Q: The target is peptidyl-tRNA hydrolase: MVLVTRDDLKLSKGKLAAQCSHAAVHCAMKAKKKAARLYERWNNLGARKIVLRADDEAHLRQLYAKALEGGLVCDLVKDAGHTEIPPGTVTVLGVGPAPRSAVDAITGDLKLL

The starting minibinder is: SDADIIIRTYLSLFNVMKAAGDAEGGKTVKDTFAATAAEYGITKENNPRYKRVYEAMEKWIKENQ

Computed backbone of the complex, before any changes:
Amino acid sequence: MVLVTRDDLKLSKGKLAAQCSHAAVHCAMKAKKKAARLYERWNNLGARKIVLRADDEAHLRQLYAKALEGGLVCDLVKDAGHTEIPPGTVTVLGVGPAPRSAVDAITGDLKLL
Amino acid sequence: SDADIIIRTYLSLFNVMKAAGDAEGGKTVKDTFAATAAEYGITKENNPRYKRVYEAMEKWIKENQ
Repeated sequence: MVLVTRDDLKLSKGKLAAQCSHAAVHCAMKAKKKAARLYERWNNLGARKIVLRADDEAHLRQLYAKALEGGLVCDLVKDAGHTEIPPGTVTVLGVGPAPRSAVDAITGDLKLL
Repeated sequence: SDADIIIRTYLSLFNVMKAAGDAEGGKTVKDTFAATAAEYGITKENNPRYKRVYEAMEKWIKENQ
């Protein structure tokens, strides 16, 4: 599972962690329902999450569209609103759990957080 | 179970805040944990493991804020 963050938002560590947790839970729940074998394998191997960096919202949405085209489990998280950022702001893209090669085809050139 | 996924995910990321000494970040993670648990019908009354983890988060935050 990969969690893609926005470099342009400058979220506090706690807010970023909360958004990443939300994305991870939604992706895991989707995979449990629609890709149960991939979910169970990922879960049994330690449920690894890799946090990556994208430039901005447009970059997240391009990656999201590619994940959808590939039939991958994914989730695009929007913030409910806080003093840090406007309500409804896209914050994190979750991709997977899915085969490593399929995830790497979408996010493999992104840098670690 | 759904509770397992939620508890493990939020505890894993709470432990990142804990390792960084970031009590404010820990509180934000805890509050989101509670909101997500409620979305899936998980409460302190119906899930003792959720209760234990949530209260451990509260205790650490209080001791480190």

Every structure here is predicted, and every verdict on binding is computed from those structures rather than measured.

What comes of mutating the binder's first helix, T to Q at position 9 and M to Q at position 17?

A: The variant ranks lower, so the start remains the incumbent, the best design so far. Binder T9 rests against target S21 and V25, and M17 against target G14. With both glutamines, the binder cannot be placed reliably, so there are no new contacts to interpret, and neither mutation can be blamed alone.

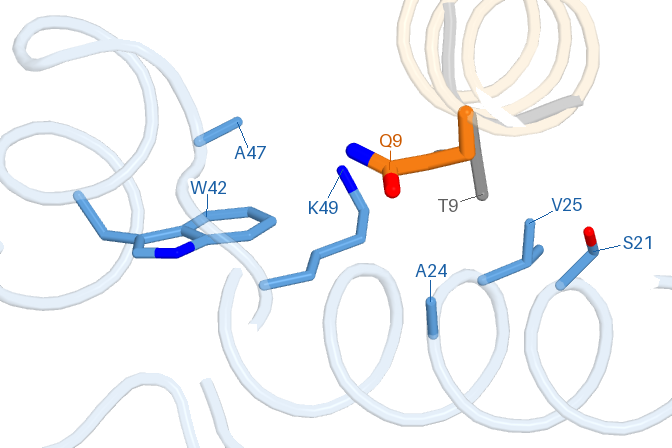
T to Q at position 9, overlaid on the earlier design's pose, with the old side chain gray, the new one orange and target S21, A24, V25, W42, A47 and K49 blue. In every panel, a dashed line is a polar contact in that particular model; some don't hold up in repeat predictions, and the text doesn't count them.

Q: What about L to F at position 13, in the same helix?

A: That ranks far higher and becomes the incumbent. Leucine meets target A17 and S21. Phenylalanine keeps both and also reaches L3, C20 and K49. The larger, flat ring probably fills a recess between the target's helix and neighbouring strands that leucine leaves partly empty.

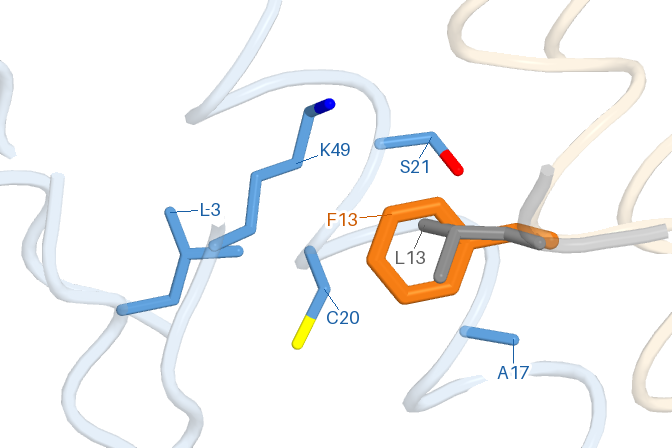
L to F at position 13, with target L3, A17, C20, S21 and K49.

Q: With F13 in place, how does R to W at position 8 fare?

A: It ranks about level and is not kept. The incumbent's R8 only grazes target N43, and tryptophan finds no lasting partner. Little seems to be lost or gained at this spot on the first helix.

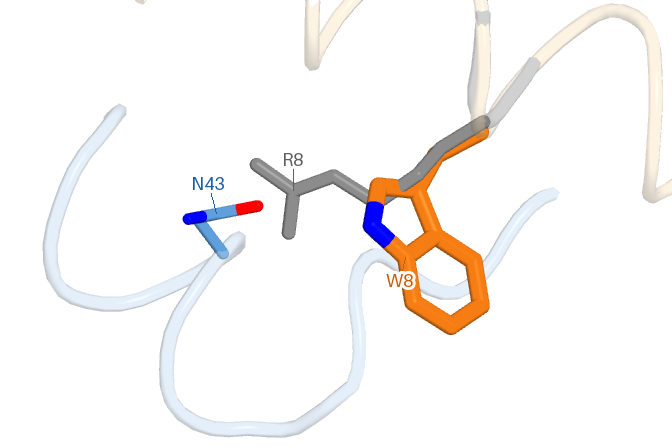
R to W at position 8, with target N43.

Q: And F to Y at position 13?

A: The ranking hardly moves, and F13 stays. Tyrosine holds target A17, C20 and S21 but gives up L3 and K49. Elsewhere, binder Y10 hydrogen-bonds to the backbone of target H22, binder E39 bonds to target H26, and binder T36 meets target V25. These gains may offset a poorer fit for the hydroxyl-bearing ring.

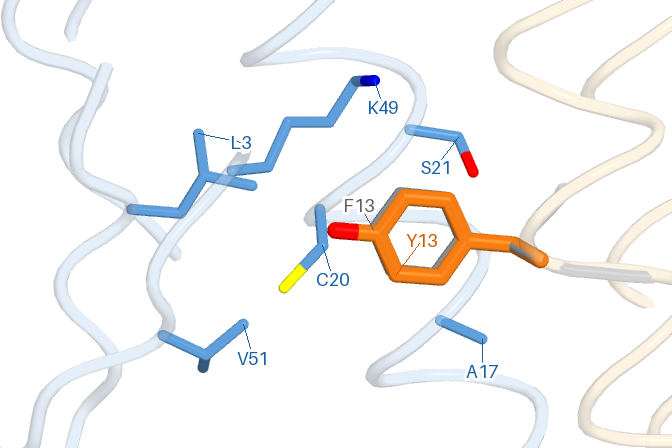
F to Y at position 13, with target L3, A17, C20, S21, K49 and V51.

Q: What does R to L at position 8 do?

A: It leaves the rank about the same, so the incumbent stands. Arginine's faint contact with target N43 goes, and leucine, like tryptophan, makes no consistent contact. A hydrophobic side chain apparently has little to settle against here.

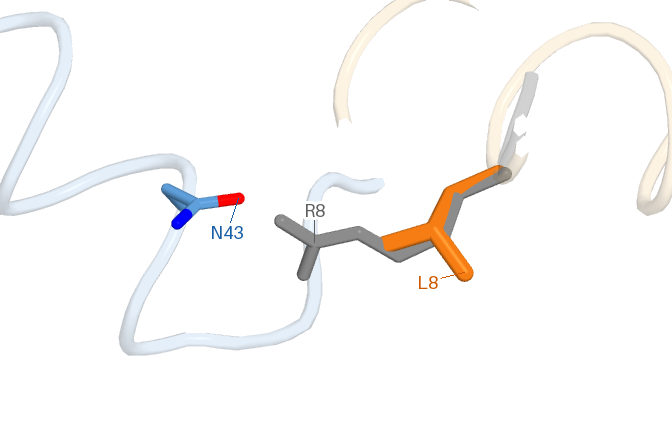
R to L at position 8, with target N43.

Q: The next step pairs I to V at position 6 with S to Q at position 12. How does it rank?

A: Higher, and both first-helix mutations are carried forward. Binder I6 lies against target V25 and M29, which the shorter valine only brushes. Binder S12 has no regular partner, whereas the longer glutamine reaches target K49 with a hydrogen bond. Binder Y40 also gains contact with target V25. The new bond is a plausible cause, but this step does not separate the mutations.

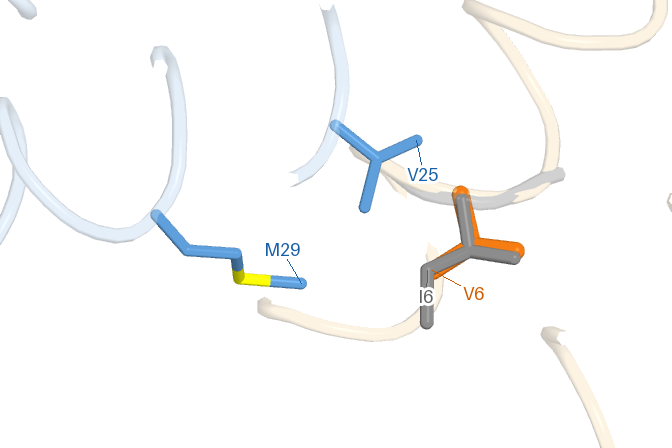
I to V at position 6, with target V25 and M29.

Q: What about I to V at position 5 with Y to R at position 10?

A: The pair ranks lower and is dropped. On the first helix, valine keeps isoleucine's contact with target M29 but loses target Y39. Arginine stays against target S21 and hydrogen-bonds to it, but lacks tyrosine's contact with V25. Binder T9 picks up target A24, while binder V29 loses target A17. Thinner hydrophobic packing at either mutated site could explain the decline.

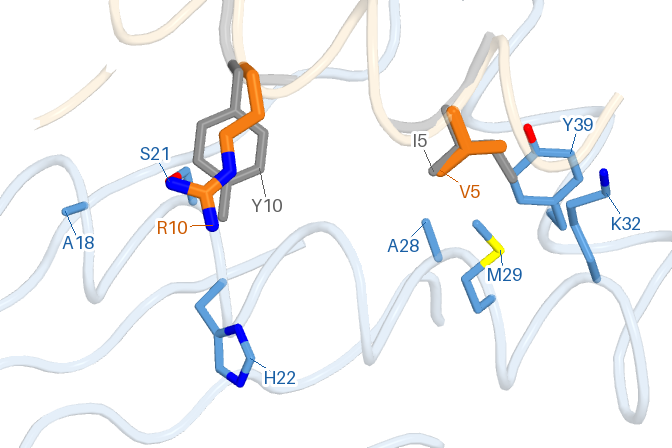
I to V at position 5 and Y to R at position 10, with target A18, S21, H22, A28, M29, K32 and Y39.

Q: Suppose F to Y at position 13 comes with T to W at position 28, on the second helix?

A: This ranks lower, leaving the incumbent in place. Tyrosine loses target L3. Binder T28 touches only target G14, and tryptophan adds K15 and H82. Binder Y10 and E39 again hydrogen-bond to the target's H22 backbone and H26, and binder Y40 meets H26 too. The added contacts do not explain the fall. Tyrosine alone is neutral in an earlier design, which casts suspicion on tryptophan or the combination.

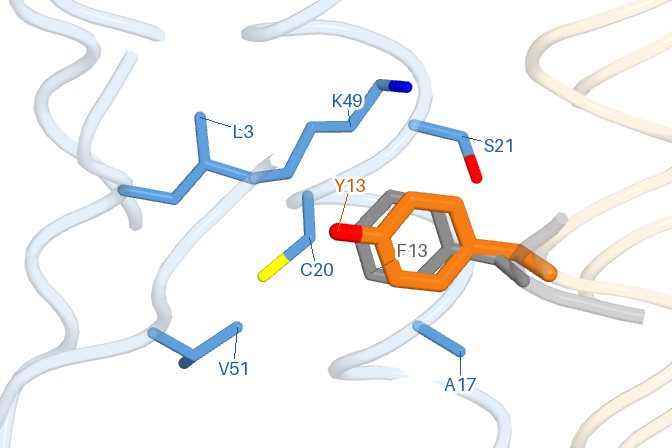
F to Y at position 13, with target L3, A17, C20, S21, K49 and V51.

Q: And F to W at position 13 with T to Q at position 28?

A: That also ranks lower, and neither is kept. Tryptophan retains target A17, C20 and S21 but loses L3 and K49, perhaps because it is too large to sit as phenylalanine does. Glutamine lies against target G14 and K15 and hydrogen-bonds to target S12, E84 and the K15 backbone. Binder T36 gains target V25, and binder E39 and Y40 gain H26. Either mutation could carry the cost.

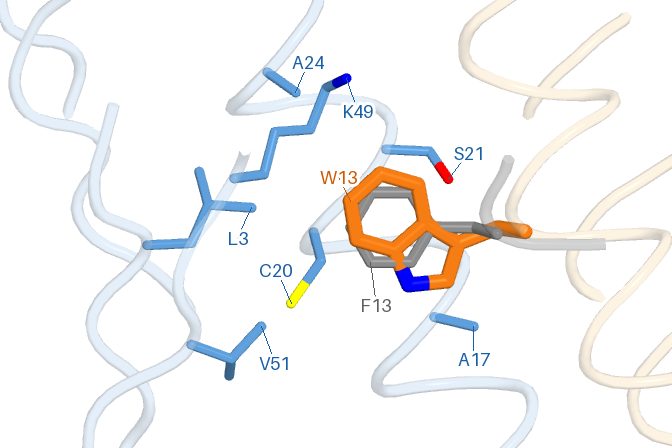
F to W at position 13, with target L3, A17, C20, S21, A24, K49 and V51.

Q: What if T to Q at position 28 accompanies M to E at position 17?

A: The variant ranks lower and is set aside. In the incumbent, M17 lies against target K13 and A17, and glutamate keeps only A17. Glutamine adds contact with target K15, bonding to its backbone and to E84, and binder E39 bonds to target H26. Putting a charge where methionine packs may be costly, though glutamine appears in both of these lower-ranked pairs and cannot be cleared.

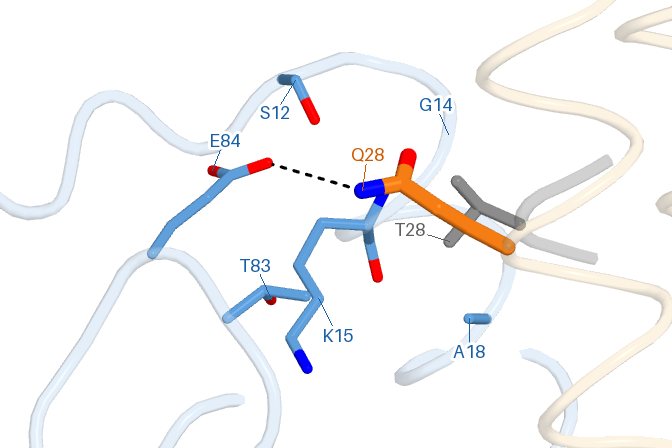
T to Q at position 28, with target S12, G14, K15, A18, T83 and E84.

Q: How does M to W at position 17 do by itself?

A: It ranks far lower, so M17 stays. Tryptophan keeps target K13 and A17 and adds G14, but binder V29 loses its contact with target A17. The rigid, bulky ring may wedge the surfaces apart where flexible methionine can adapt.

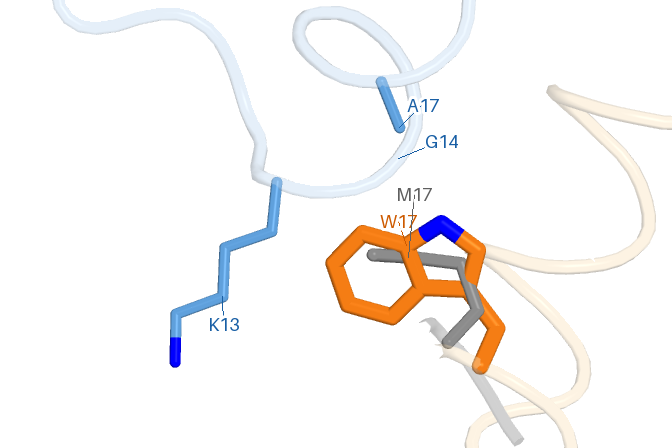
M to W at position 17, with target K13, G14 and A17.

Q: On the second helix, what about G to A at position 25 with T to I at position 28?

A: The result is roughly a tie, and the incumbent holds. Glycine just skims target G14, while alanine rests on target K13. Isoleucine keeps target G14 and adds K15. Binder R8 gains target A47, but binder M17 and V29 both lose target A17, so the gains and losses may cancel.

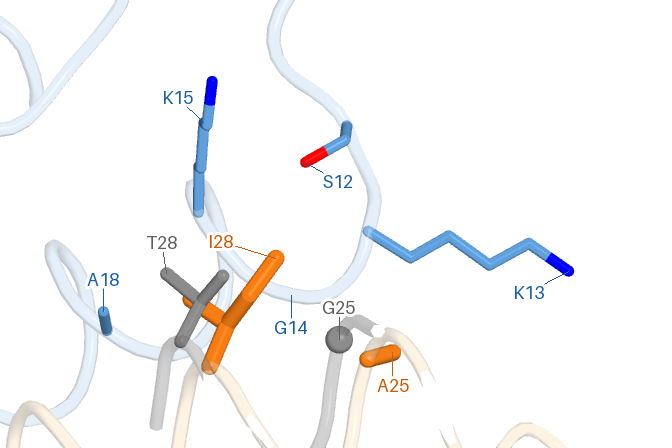
T to I at position 28 and G to A at position 25, with target S12, K13, G14, K15 and A18.

Q: What happens with D to Y at position 2 and T to M at position 36?

A: Together they rank about level and are not adopted. Near the start of the first helix, tyrosine keeps aspartate's contact with target M29 but forfeits its salt bridge to K32. On the second, threonine scarcely reaches target V25, whereas methionine lies against both H22 and V25. Target V25 also gains binder I5 and loses binder Y40. Added packing may be balancing a lost charge pair.

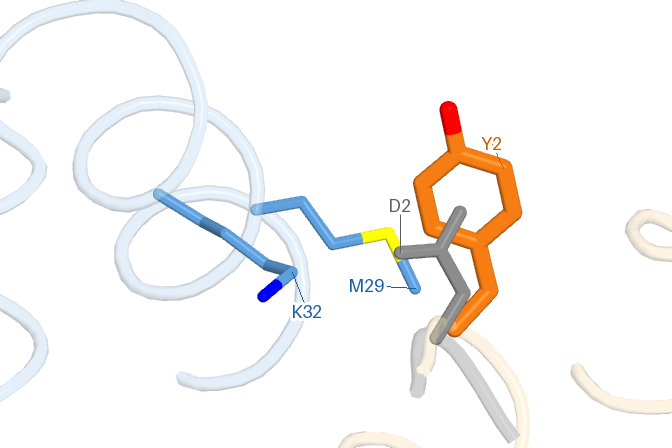
D to Y at position 2, with target M29 and K32.

Q: And T to R at position 28?

A: There is little change in rank, so T28 remains. Arginine keeps target G14, adds K15, hydrogen-bonds to T83 and forms a salt bridge with E84. It also brings its positive charge close to that of target K15, which may cancel the benefit.

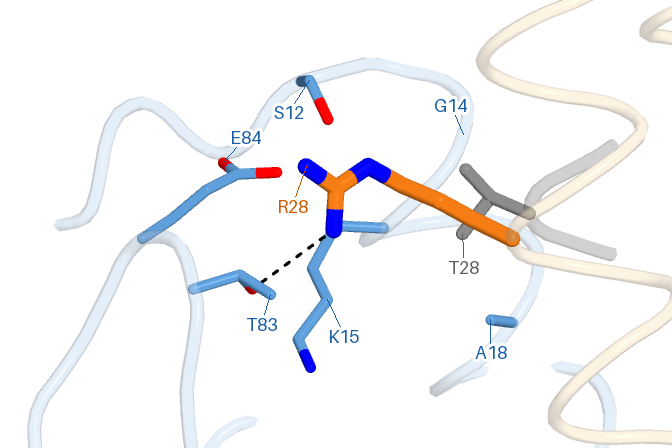
T to R at position 28, with target S12, G14, K15, A18, T83 and E84.

Q: Where does M to L at position 17 land?

A: About even with the incumbent, which keeps methionine. Leucine holds target K13 and loses A17. Set beside tryptophan, this suggests that a moderately sized hydrophobic side chain matters more here than the exact contacts.

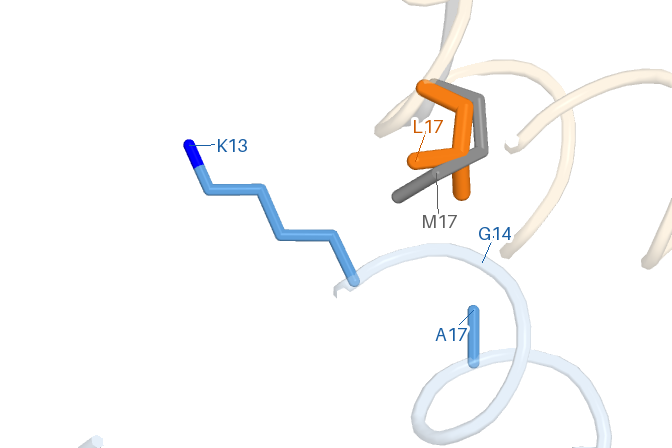
M to L at position 17, with target K13, G14 and A17.

Q: What about Q to R at position 12?

A: It ranks much the same, and Q12 stays. The hydrogen bond to target K49 gives way to a glancing contact, and binder M17 loses target A17. These losses do not explain a level result, and they caution against crediting that bond alone for the earlier gain.

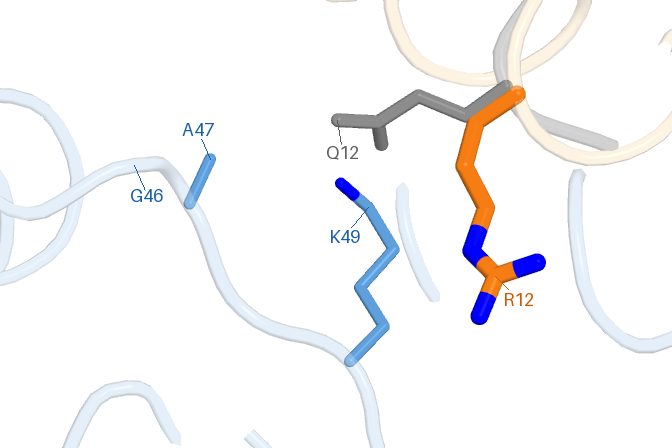
Q to R at position 12, with target G46, A47 and K49.

Q: How about T to I at position 28 with A to K at position 38?

A: The rank is essentially unchanged, and neither is carried forward. Isoleucine again adds target K15 to G14 without apparent benefit. Binder position 38, also on the second helix, makes no sustained contact as either alanine or lysine.

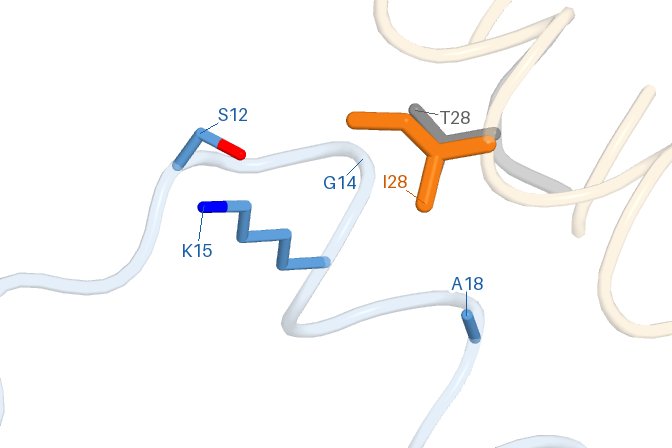
T to I at position 28, with target S12, G14, K15 and A18.

Q: And T to M at position 36 alone?

A: This ranks higher and becomes the incumbent. Threonine's marginal contact with target V25 is replaced by packing against H22 and V25, although binder Y40 loses V25. The long, flexible side chain probably spans a gap that threonine cannot. Since the same mutation only ties when paired with D to Y at position 2, that partner likely carries a cost, perhaps the lost salt bridge.

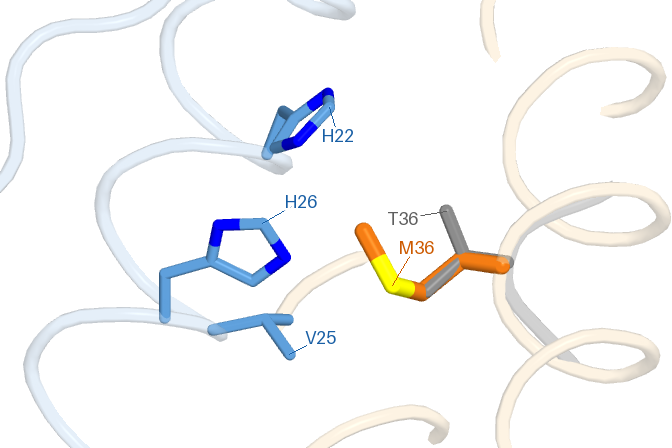
T to M at position 36, with target H22, V25 and H26.

Q: Which design is best overall?

A: This incumbent, which ranks far higher than the start and has a confidently predicted interface: SDADIVIRTYLQFFNVMKAAGDAEGGKTVKDTFAAMAAEYGITKENNPRYKRVYEAMEKWIKENQ

It carries I to V at position 6, S to Q at position 12, L to F at position 13 and T to M at position 36.

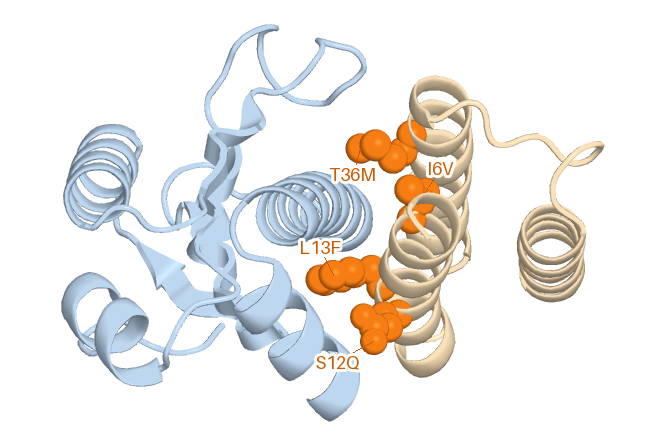
The whole final complex, with the target pale blue, the binder pale orange and the side chains that differ from the start as orange spheres.

Q: What does this target want from a binder?

A: The predictions favor well-sized hydrophobic side chains along the target helix running from K13 to K32. Binder position 13 gives the largest gain, with phenylalanine reaching target L3, C20 and K49, and tyrosine roughly matching it as a lone mutation. Methionine is favored at 36, against target H22 and V25, and methionine or leucine at 17. Binder I5, T9 and Y10 seem worth preserving for their packing, as does D2 for its salt bridge, though that evidence comes from paired mutations. Binder V6 and Q12 are favored together.

The clearest thing to avoid is tryptophan at 17. Pairs that put a polar residue there, or tryptophan or glutamine at 28, also rank lower, as does the pair with tryptophan at 13. Hydrophobic replacements at 8 and extra contacts from 28 bring no gain in predicted binding, which appears to depend more on a close fit along the target helix.